Engineer: The target is a phage antirepressor KilAC domain-containing protein from Pseudomonadota: FVDRYCTASGSMSFRQVAKLLKAKEPDLRLFLLENDIMYRLGGTMTPRHQHIDAGRFEVKTGTSVTSNHAFSQARFTAKGVRWIGGLWAEHISRGQVA

The starting antibody Fv is: VH: EVQLQQSGPELVKPGASVKISCKASGYDFYRYKIHWVKQSHGKSLEWVGYTNAFIGSPGYNQKFKSKATLTLDNSSRTAYMELRSLTSEDSAVYYCVRQDRDILTRLWDYWGQGTTLTVSS VL: DIKMTQSPSSMYASLGERVTITCKASQGINSYLSWFQQKPGKSPKTLIYRASNLLDGVPSRFSGSGSGQDYSLTISSLEYEDMGIYYCLQTLQYPYTFGAGTKLELK

Computed backbone of the complex, before any changes:
Amino acid sequence: FVDRYCTASGSMSFRQVAKLLKAKEPDLRLFLLENDIMYRLGGTMTPRHQHIDAGRFEVKTGTSVTSNHAFSQARFTAKGVRWIGGLWAEHISRGQVA
Amino acid sequence: EVQLQQSGPELVKPGASVKISCKASGYDFYRYKIHWVKQSHGKSLEWVGYTNAFIGSPGYNQKFKSKATLTLDNSSRTAYMELRSLTSEDSAVYYCVRQDRDILTRLWDYWGQGTTLTVSS
Amino acid sequence: DIKMTQSPSSMYASLGERVTITCKASQGINSYLSWFQQKPGKSPKTLIYRASNLLDGVPSRFSGSGSGQDYSLTISSLEYEDMGIYYCLQTLQYPYTFGAGTKLELK
Repeated sequence: FVDRYCTASGSMSFRQVAKLLKAKEPDLRLFLLENDIMYRLGGTMTPRHQHIDAGRFEVKTGTSVTSNHAFSQARFTAKGVRWIGGLWAEHISRGQVA
Repeated sequence: EVQLQQSGPELVKPGASVKISCKASGYDFYRYKIHWVKQSHGKSLEWVGYTNAFIGSPGYNQKFKSKATLTLDNSSRTAYMELRSLTSEDSAVYYCVRQDRDILTRLWDYWGQGTTLTVSS
Repeated sequence: DIKMTQSPSSMYASLGERVTITCKASQGINSYLSWFQQKPGKSPKTLIYRASNLLDGVPSRFSGSGSGQDYSLTISSLEYEDMGIYYCLQTLQYPYTFGAGTKLELK
């Protein structure tokens, strides 16, 4: 079912993943930070290198139309979405036990 | 009581591999990371990398990425560090240490006793 | 990588003396700094985390301070058992990096 939401050519933004998982964005963000999946680089949520190497994220770059400054944005690959989904389900299950 | 019990000292020849273990007890293994630290010449400390029992993925200091492989066995609550293609520069004491997942503290509170590796040419 | 410059590399001090050891980071580390003590033949022992928080069971004569790039460990009144090597570690970002250590010897 994760494959149905992730096309072979597509990736998902953080907000799209939060929506898919029915997660509140602040809760998902803390989860990603606490588990060394992502970190903040200058305020920007950035995937840790080992997870990029594992094919779980890709980083898109571009120029902001409004500010005309370069930016980069992490996106979740299909592999990444399946991985995060499984971990998030486990996370929710453990939190309900506490 | 929290304990990190490491495997015993190793004396090995150059070119060989070694696997050092760190068995955890007395706490919820899934709530903590295990970090590995190399101490050379009885003083110089270097961070090797970590394992996270919850997500299963290791992270490495790039300096050690081609030297070390960090793994876990959740059923035995044991972390492993395999060092490959050993040279005399790998001779050191290696420690495992526990870290809480809390991003606001990042506390290293319990250390293993250390494992001495001697690579004899 | 964040470089940690620890000073001094070694020192002699008398019992009862106030001792201060410093670490300077090559960039701001937002108080993600820990202090460890290591006695000969033993594992390091954590004294302080997050720059100023004393670990339970550590004597109150130990204190940590600092912010940004500049951090200090202070022993208010040196005791014989305080001999050993002291290290700082930044935990702001990977790779985590240590200071080179300060050997504290009794005068």

How does it sit?

Analyst: All structures and binding changes here are computed rather than measured. Numbering is sequential along each chain; H: and L: mark the antibody's heavy and light chains, and unprefixed residues are the target's.

Loop residue D36 meets H:K33, H:Y50 and L:Y94. In CDR-H2, H:F54 and H:I55 lie against helical residues including N35, while H:I103 in CDR-H3 rests on L33 and E34.

Engineer: What does H:I55T do? The isoleucine contacts N35 and L87.

Analyst: Predicted affinity increases, making this the running best. Threonine keeps both contacts and adds W83. Its smaller, hydroxyl-bearing side chain may suit this partly polar site.

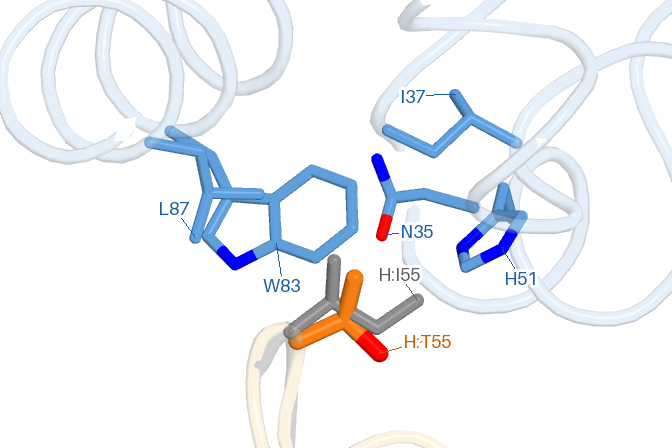
H:I55T near N35, W83 and L87, with the old side chain gray, the new orange and the target blue. Dashes in these pictures mark polar contacts in a single prediction; the text counts only contacts that most of the models share.

Engineer: And H:Y30W+H:F54N+H:P58N? The tyrosine leans on R94, the phenylalanine contacts F31, N35, L87, E90 and H91, and the proline grazes Q50.

Analyst: The calculation strongly disfavors it and gives no reliable pose. Losing the phenylalanine's broad hydrophobic contact is one plausible cause.

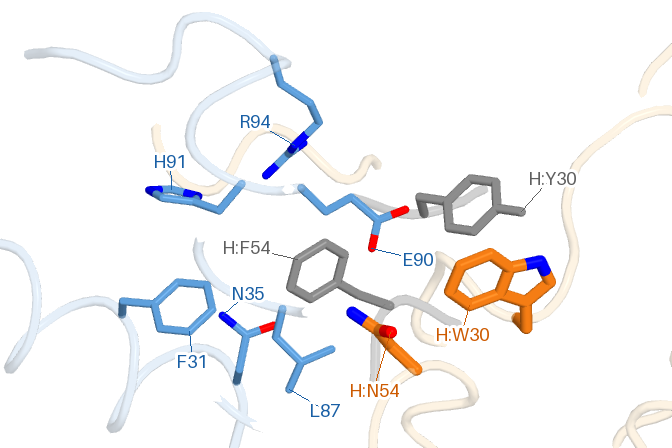
H:F54N and H:Y30W with F31, L87, H91 and R94.

Engineer: H:D28E+H:Y50N+L:Y94V changes a salt bridge to R94 and both tyrosines around D36. How does it fare?

Analyst: It is expected to hurt badly. Its contacts are uncertain, but the shorter replacements for the tyrosines probably sacrifice packing and hydrogen bonds to Q50 and D36.

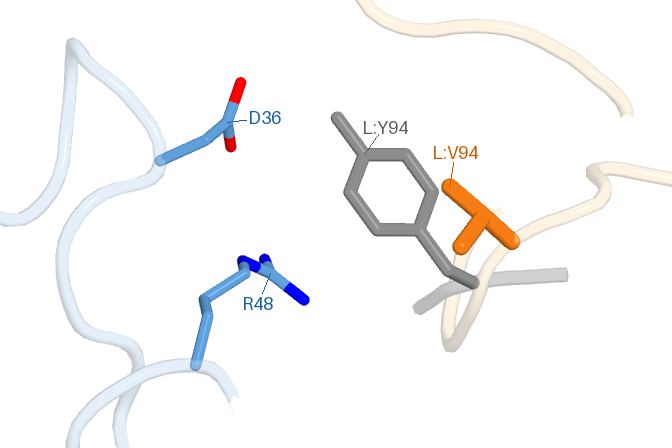
L:Y94V beside D36 and R48.

Engineer: What about H:S57T+H:R101V+L:Y94V? The serine now skims H51, R56 and W83, the arginine brushes E34, and the tyrosine contacts D36 and R48.

Analyst: Predicted affinity decreases sharply, with no dependable placement. Valine cannot supply the tyrosine's hydrogen bond, though the other replacements may contribute.

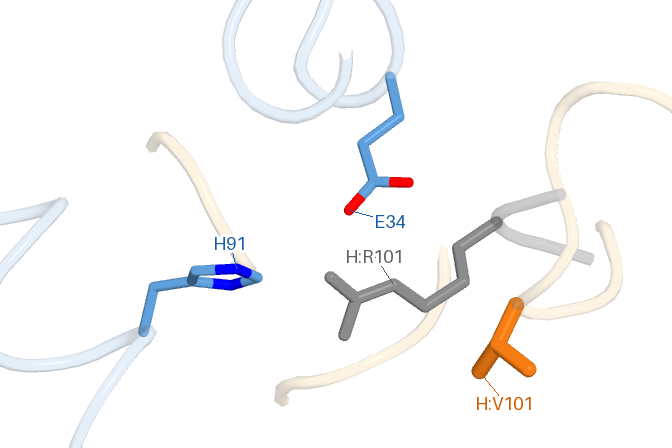
H:R101V near E34 and H91, overlaid on the earlier pose.

Engineer: Take H:D28F+H:N52G+H:F54T+H:G59R. The old residues respectively pair with R94, hydrogen-bond to N35, cover the F31 patch and lightly touch Q50.

Analyst: This mutant greatly underperforms in silico and cannot be placed reliably. It may lose too much polar anchoring and aromatic packing at once.

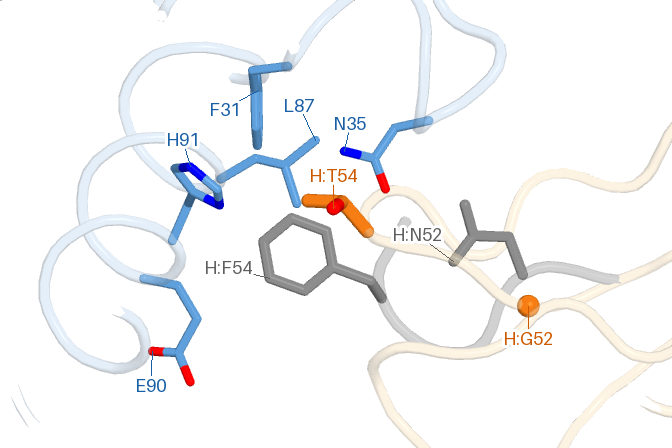
H:F54T and H:N52G near F31, N35 and L87, on the earlier pose.

Engineer: How about H:Y50W+H:P58F+H:I103F? The tyrosine meets D36 and Q50, the proline borders Q50, and the isoleucine sits against L30, L33 and E34.

Analyst: It is predicted to be severely damaging. The geometry is unresolved, but three larger side chains could crowd the interface.

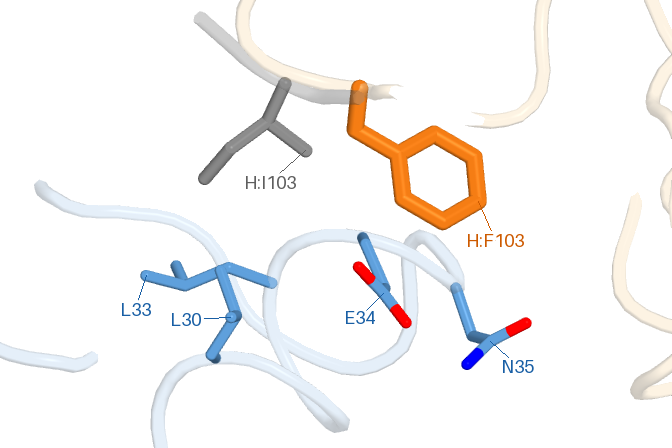
H:I103F against L30, L33 and E34, on the earlier pose.

Engineer: What does H:Y30K do alone, replacing the CDR-H1 ring that rests on R94?

Analyst: Predicted affinity falls steeply, and no clear pose emerges. In this background, lysine may give up the ring's packing and bring positive charge near R94 without enough compensation.

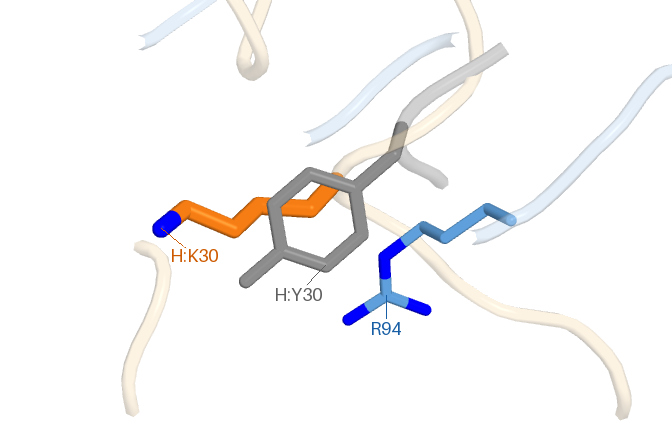
H:Y30K beside R94.

Engineer: And H:S57N, where serine only skirts H51, R56 and W83?

Analyst: It is heavily disfavored by the calculation, with no trustworthy pose. Serine's faint contacts do not explain so large an effect.

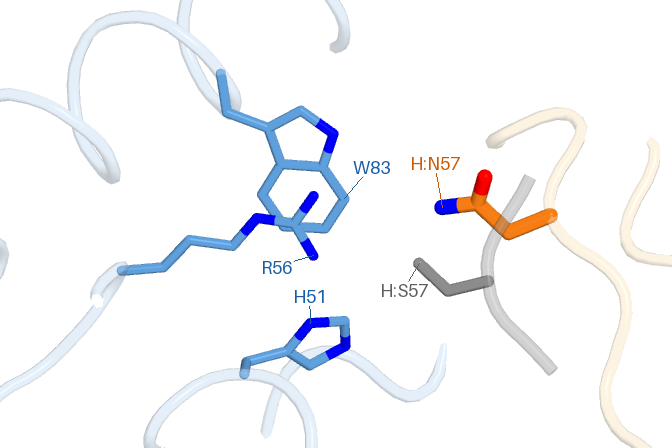
H:S57N among H51, R56 and W83.

Engineer: H:Y30F+H:F54A+H:T55N alters the contacts with R94, the F31 patch, and N35, W83 and L87. What happens?

Analyst: It is expected to hurt greatly. The arrangement is uncertain, but alanine probably leaves much of the phenylalanine's space empty.

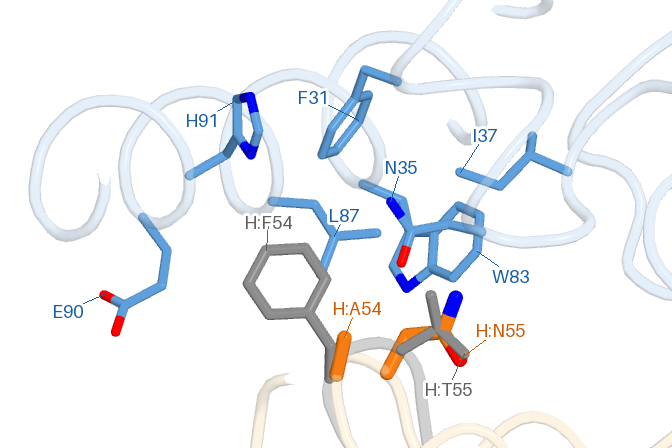
H:F54A and H:T55N near F31, W83 and L87, on the earlier pose.

Engineer: Consider H:S57F+H:G59Y+H:R101F+L:Y94D. The heavy-chain residues make glancing contacts, while L:Y94 hydrogen-bonds to D36 and lies against R48.

Analyst: Predicted affinity drops substantially. H:F57 contacts Q50 and H51, H:F101 meets E34 and N35, and H:Y59 hydrogen-bonds to H51 and the D36 backbone. L:D94 forms a salt bridge with R48. However, the hydrogen bonds from L:Y94 to D36 and H:Y50 to Q50 disappear, suggesting that added contacts need not compensate for well-placed original ones.

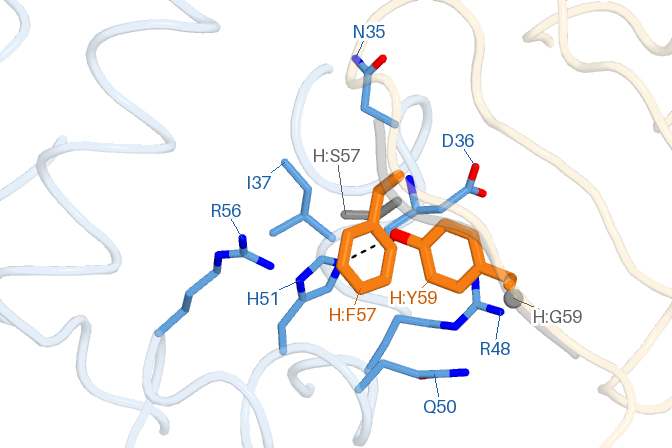
H:G59Y and H:S57F with D36, R48, Q50 and H51.

Engineer: What of H:Y50R+H:F54P+H:G59S+H:I103V? These positions face D36, the F31 patch, Q50 and the L33 patch, respectively.

Analyst: It underperforms badly in silico, without a settled pose. Proline could distort CDR-H2, compounding the loss of two aromatic rings.

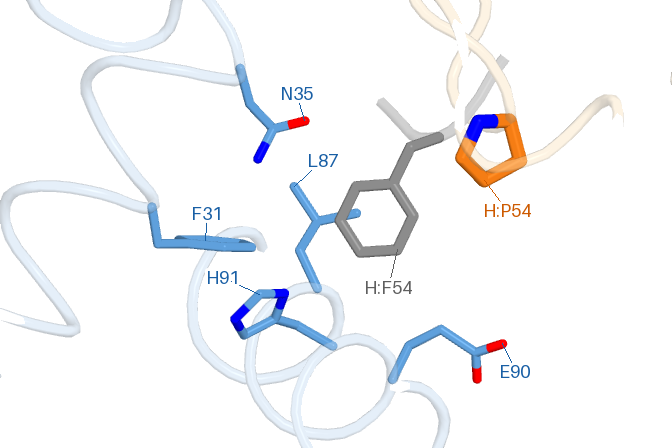
H:F54P near F31, L87 and H91, on the earlier pose.

Engineer: And H:Y30I+H:N52K+H:R101K, changing the packing against R94, the hydrogen bond to N35 and a slight contact with E34?

Analyst: The calculation strongly disfavors it. New contacts cannot be assigned, though a long lysine may fit poorly where asparagine bonds to N35.

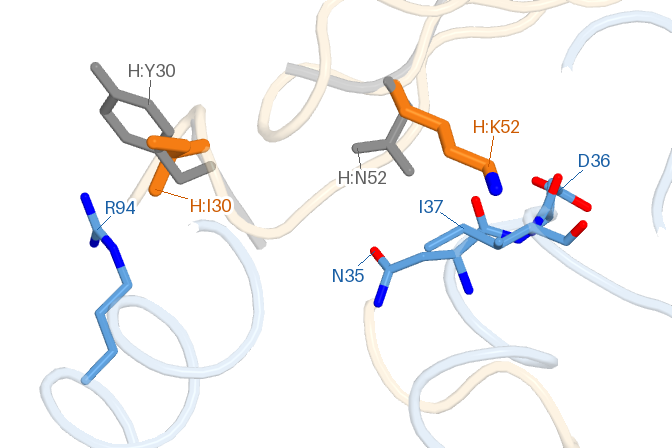
H:N52K and H:Y30I near N35, D36 and R94, on the earlier pose.

Engineer: How does H:Y30K+H:G56N+H:P58A fare? The tyrosine touches R94, the glycine has no stable target contact, and the proline grazes Q50.

Analyst: It is predicted to be advantageous and becomes the running best. H:K30 forms a salt bridge with E90 and lies against R94, although both it and H:R31 put like charge near that arginine. H:A58 hydrogen-bonds to Q50 through its backbone, H:N56 makes no steady contact, and H:F54 loses its contact with N35.

Since H:Y30K alone is disfavored, its companions apparently change the balance. Replacing proline frees a backbone NH and may let the loop settle differently, but neither companion is isolated.

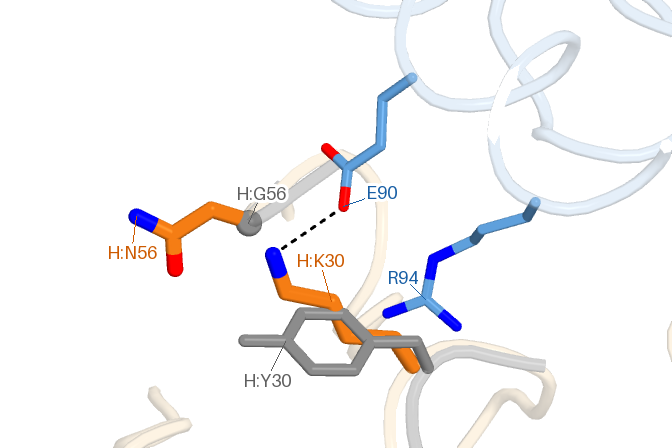
H:Y30K and H:G56N with E90 and R94.

Engineer: On that background, what does L:Y94I do to the CDR-L3 tyrosine's hold on D36 and R48?

Analyst: Predicted affinity decreases greatly, leaving no credible pose. This single replacement suggests that hydrophobic bulk cannot substitute for the tyrosine's ring and hydroxyl.

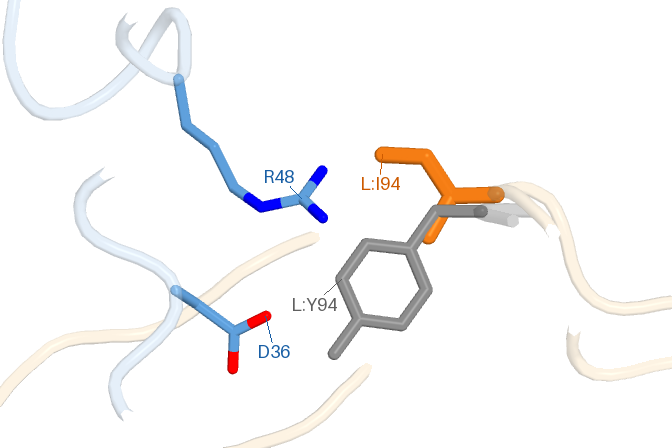
L:Y94I beside D36 and R48, on the earlier pose.

Engineer: H:Q99K+H:L104E+L:N53K+L:L55A changes CDR-H3 and CDR-L2 residues with no consistent target contact. What follows?

Analyst: It outperforms the running best in silico and takes its place. The new residues also lack steady target contacts, but H:D102 no longer sits close to the similarly charged E34. Reduced repulsion might contribute, though no single replacement can be credited.

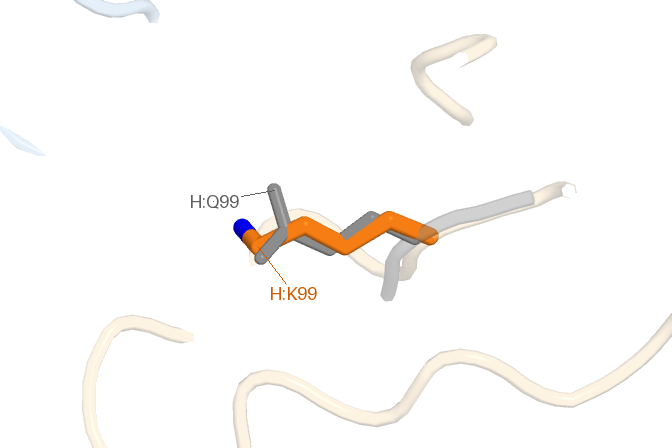
H:Q99K, with no target residue close enough to draw.

Engineer: What about H:D28K+H:K30N+H:K33R+H:F54N? The charged residues pair with R94, E90 and D36, and the phenylalanine covers F31 and L87.

Analyst: It is predicted to be very damaging, and its placement is unclear. Reversing the charge beside R94, removing E90's partner and losing the ring could all matter.

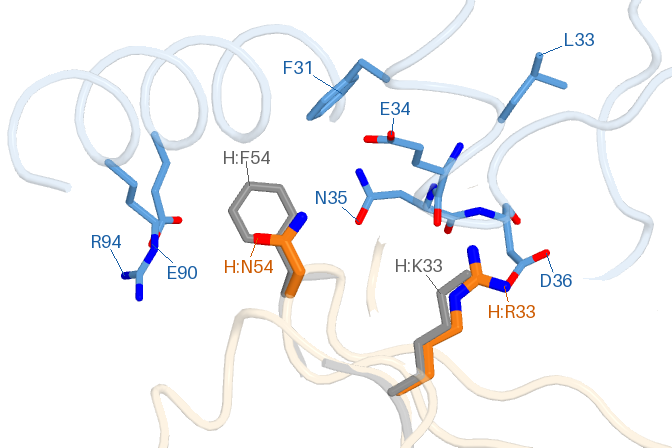
H:F54N and H:K33R near F31, D36 and E90, on the earlier pose.

Engineer: And H:D28Y+H:Y50H+L:Y94F? The originals form a salt bridge with R94 and hydrogen bonds with Q50 and D36.

Analyst: That is expected to hurt severely. No pose is convincing, but the loss of the carboxylate and both original hydroxyls suggests that rings alone are insufficient.

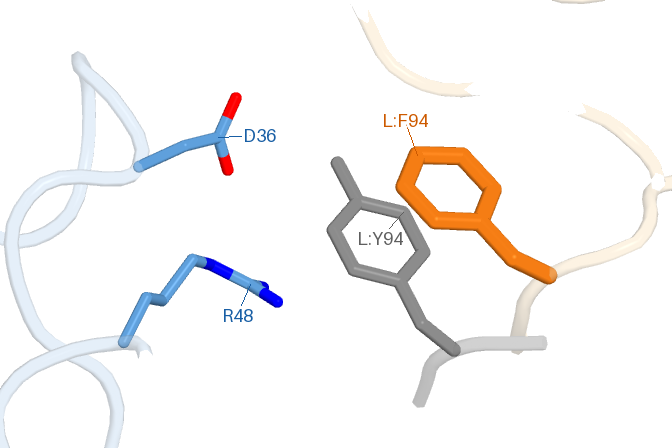
L:Y94F beside D36 and R48.

Engineer: What does H:T105D do, at a CDR-H3 position without lasting target contact?

Analyst: The calculation disfavors it by a wide margin. Aspartate makes no steady contact either, while H:R31 gains packing against R94. These contacts do not explain the decline.

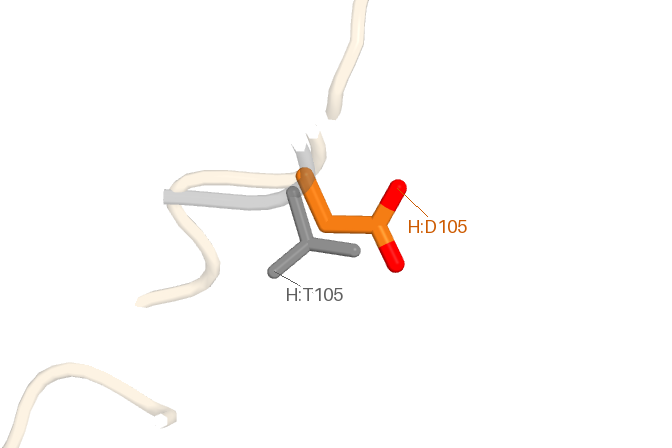
H:T105D, with no target residue within drawing range.

Engineer: Which design is best overall?

Analyst: The one carrying H:Y30K+H:I55T+H:G56N+H:P58A+H:Q99K+H:L104E+L:N53K+L:L55A, with a confidently modelled interface and predicted binding far better than at the start: VH: EVQLQQSGPELVKPGASVKISCKASGYDFKRYKIHWVKQSHGKSLEWVGYTNAFTNSAGYNQKFKSKATLTLDNSSRTAYMELRSLTSEDSAVYYCVRKDRDIETRLWDYWGQGTTLTVSS VL: DIKMTQSPSSMYASLGERVTITCKASQGINSYLSWFQQKPGKSPKTLIYRASKLADGVPSRFSGSGSGQDYSLTISSLEYEDMGIYYCLQTLQYPYTFGAGTKLELK

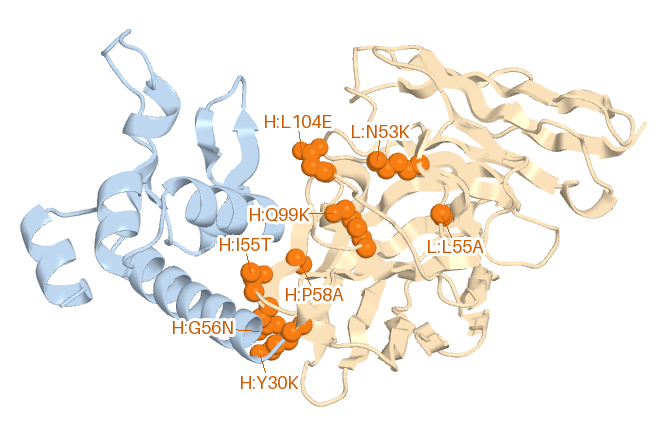
The final complex, with the target pale blue, the binder pale orange and changed side chains as orange spheres.

Engineer: What does this target want from a binder?

Analyst: The predictions favor surrounding D36 with a positive H:K33 and tyrosines H:Y50 and L:Y94, while H:N52 hydrogen-bonds to N35. On the helices, they favor aromatic H:F54 against F31 and L87, small polar H:T55 beside N35 and W83, and aliphatic H:I103 against L30 and L33. Complementary charges pair H:D28 with R94 and H:K30 with E90, although that lysine is favored only in designs also carrying H:N56 and H:A58, whose backbone bonds to Q50.

The clearest replacements to avoid are L:Y94I, H:S57N and H:T105D, each disfavored alone. Every mutant replacing H:F54 or H:Y50 also underperforms in silico, though always alongside other changes. Overall, the predictions favor preserving this aromatic and hydrogen-bonding core while adjusting its surroundings selectively.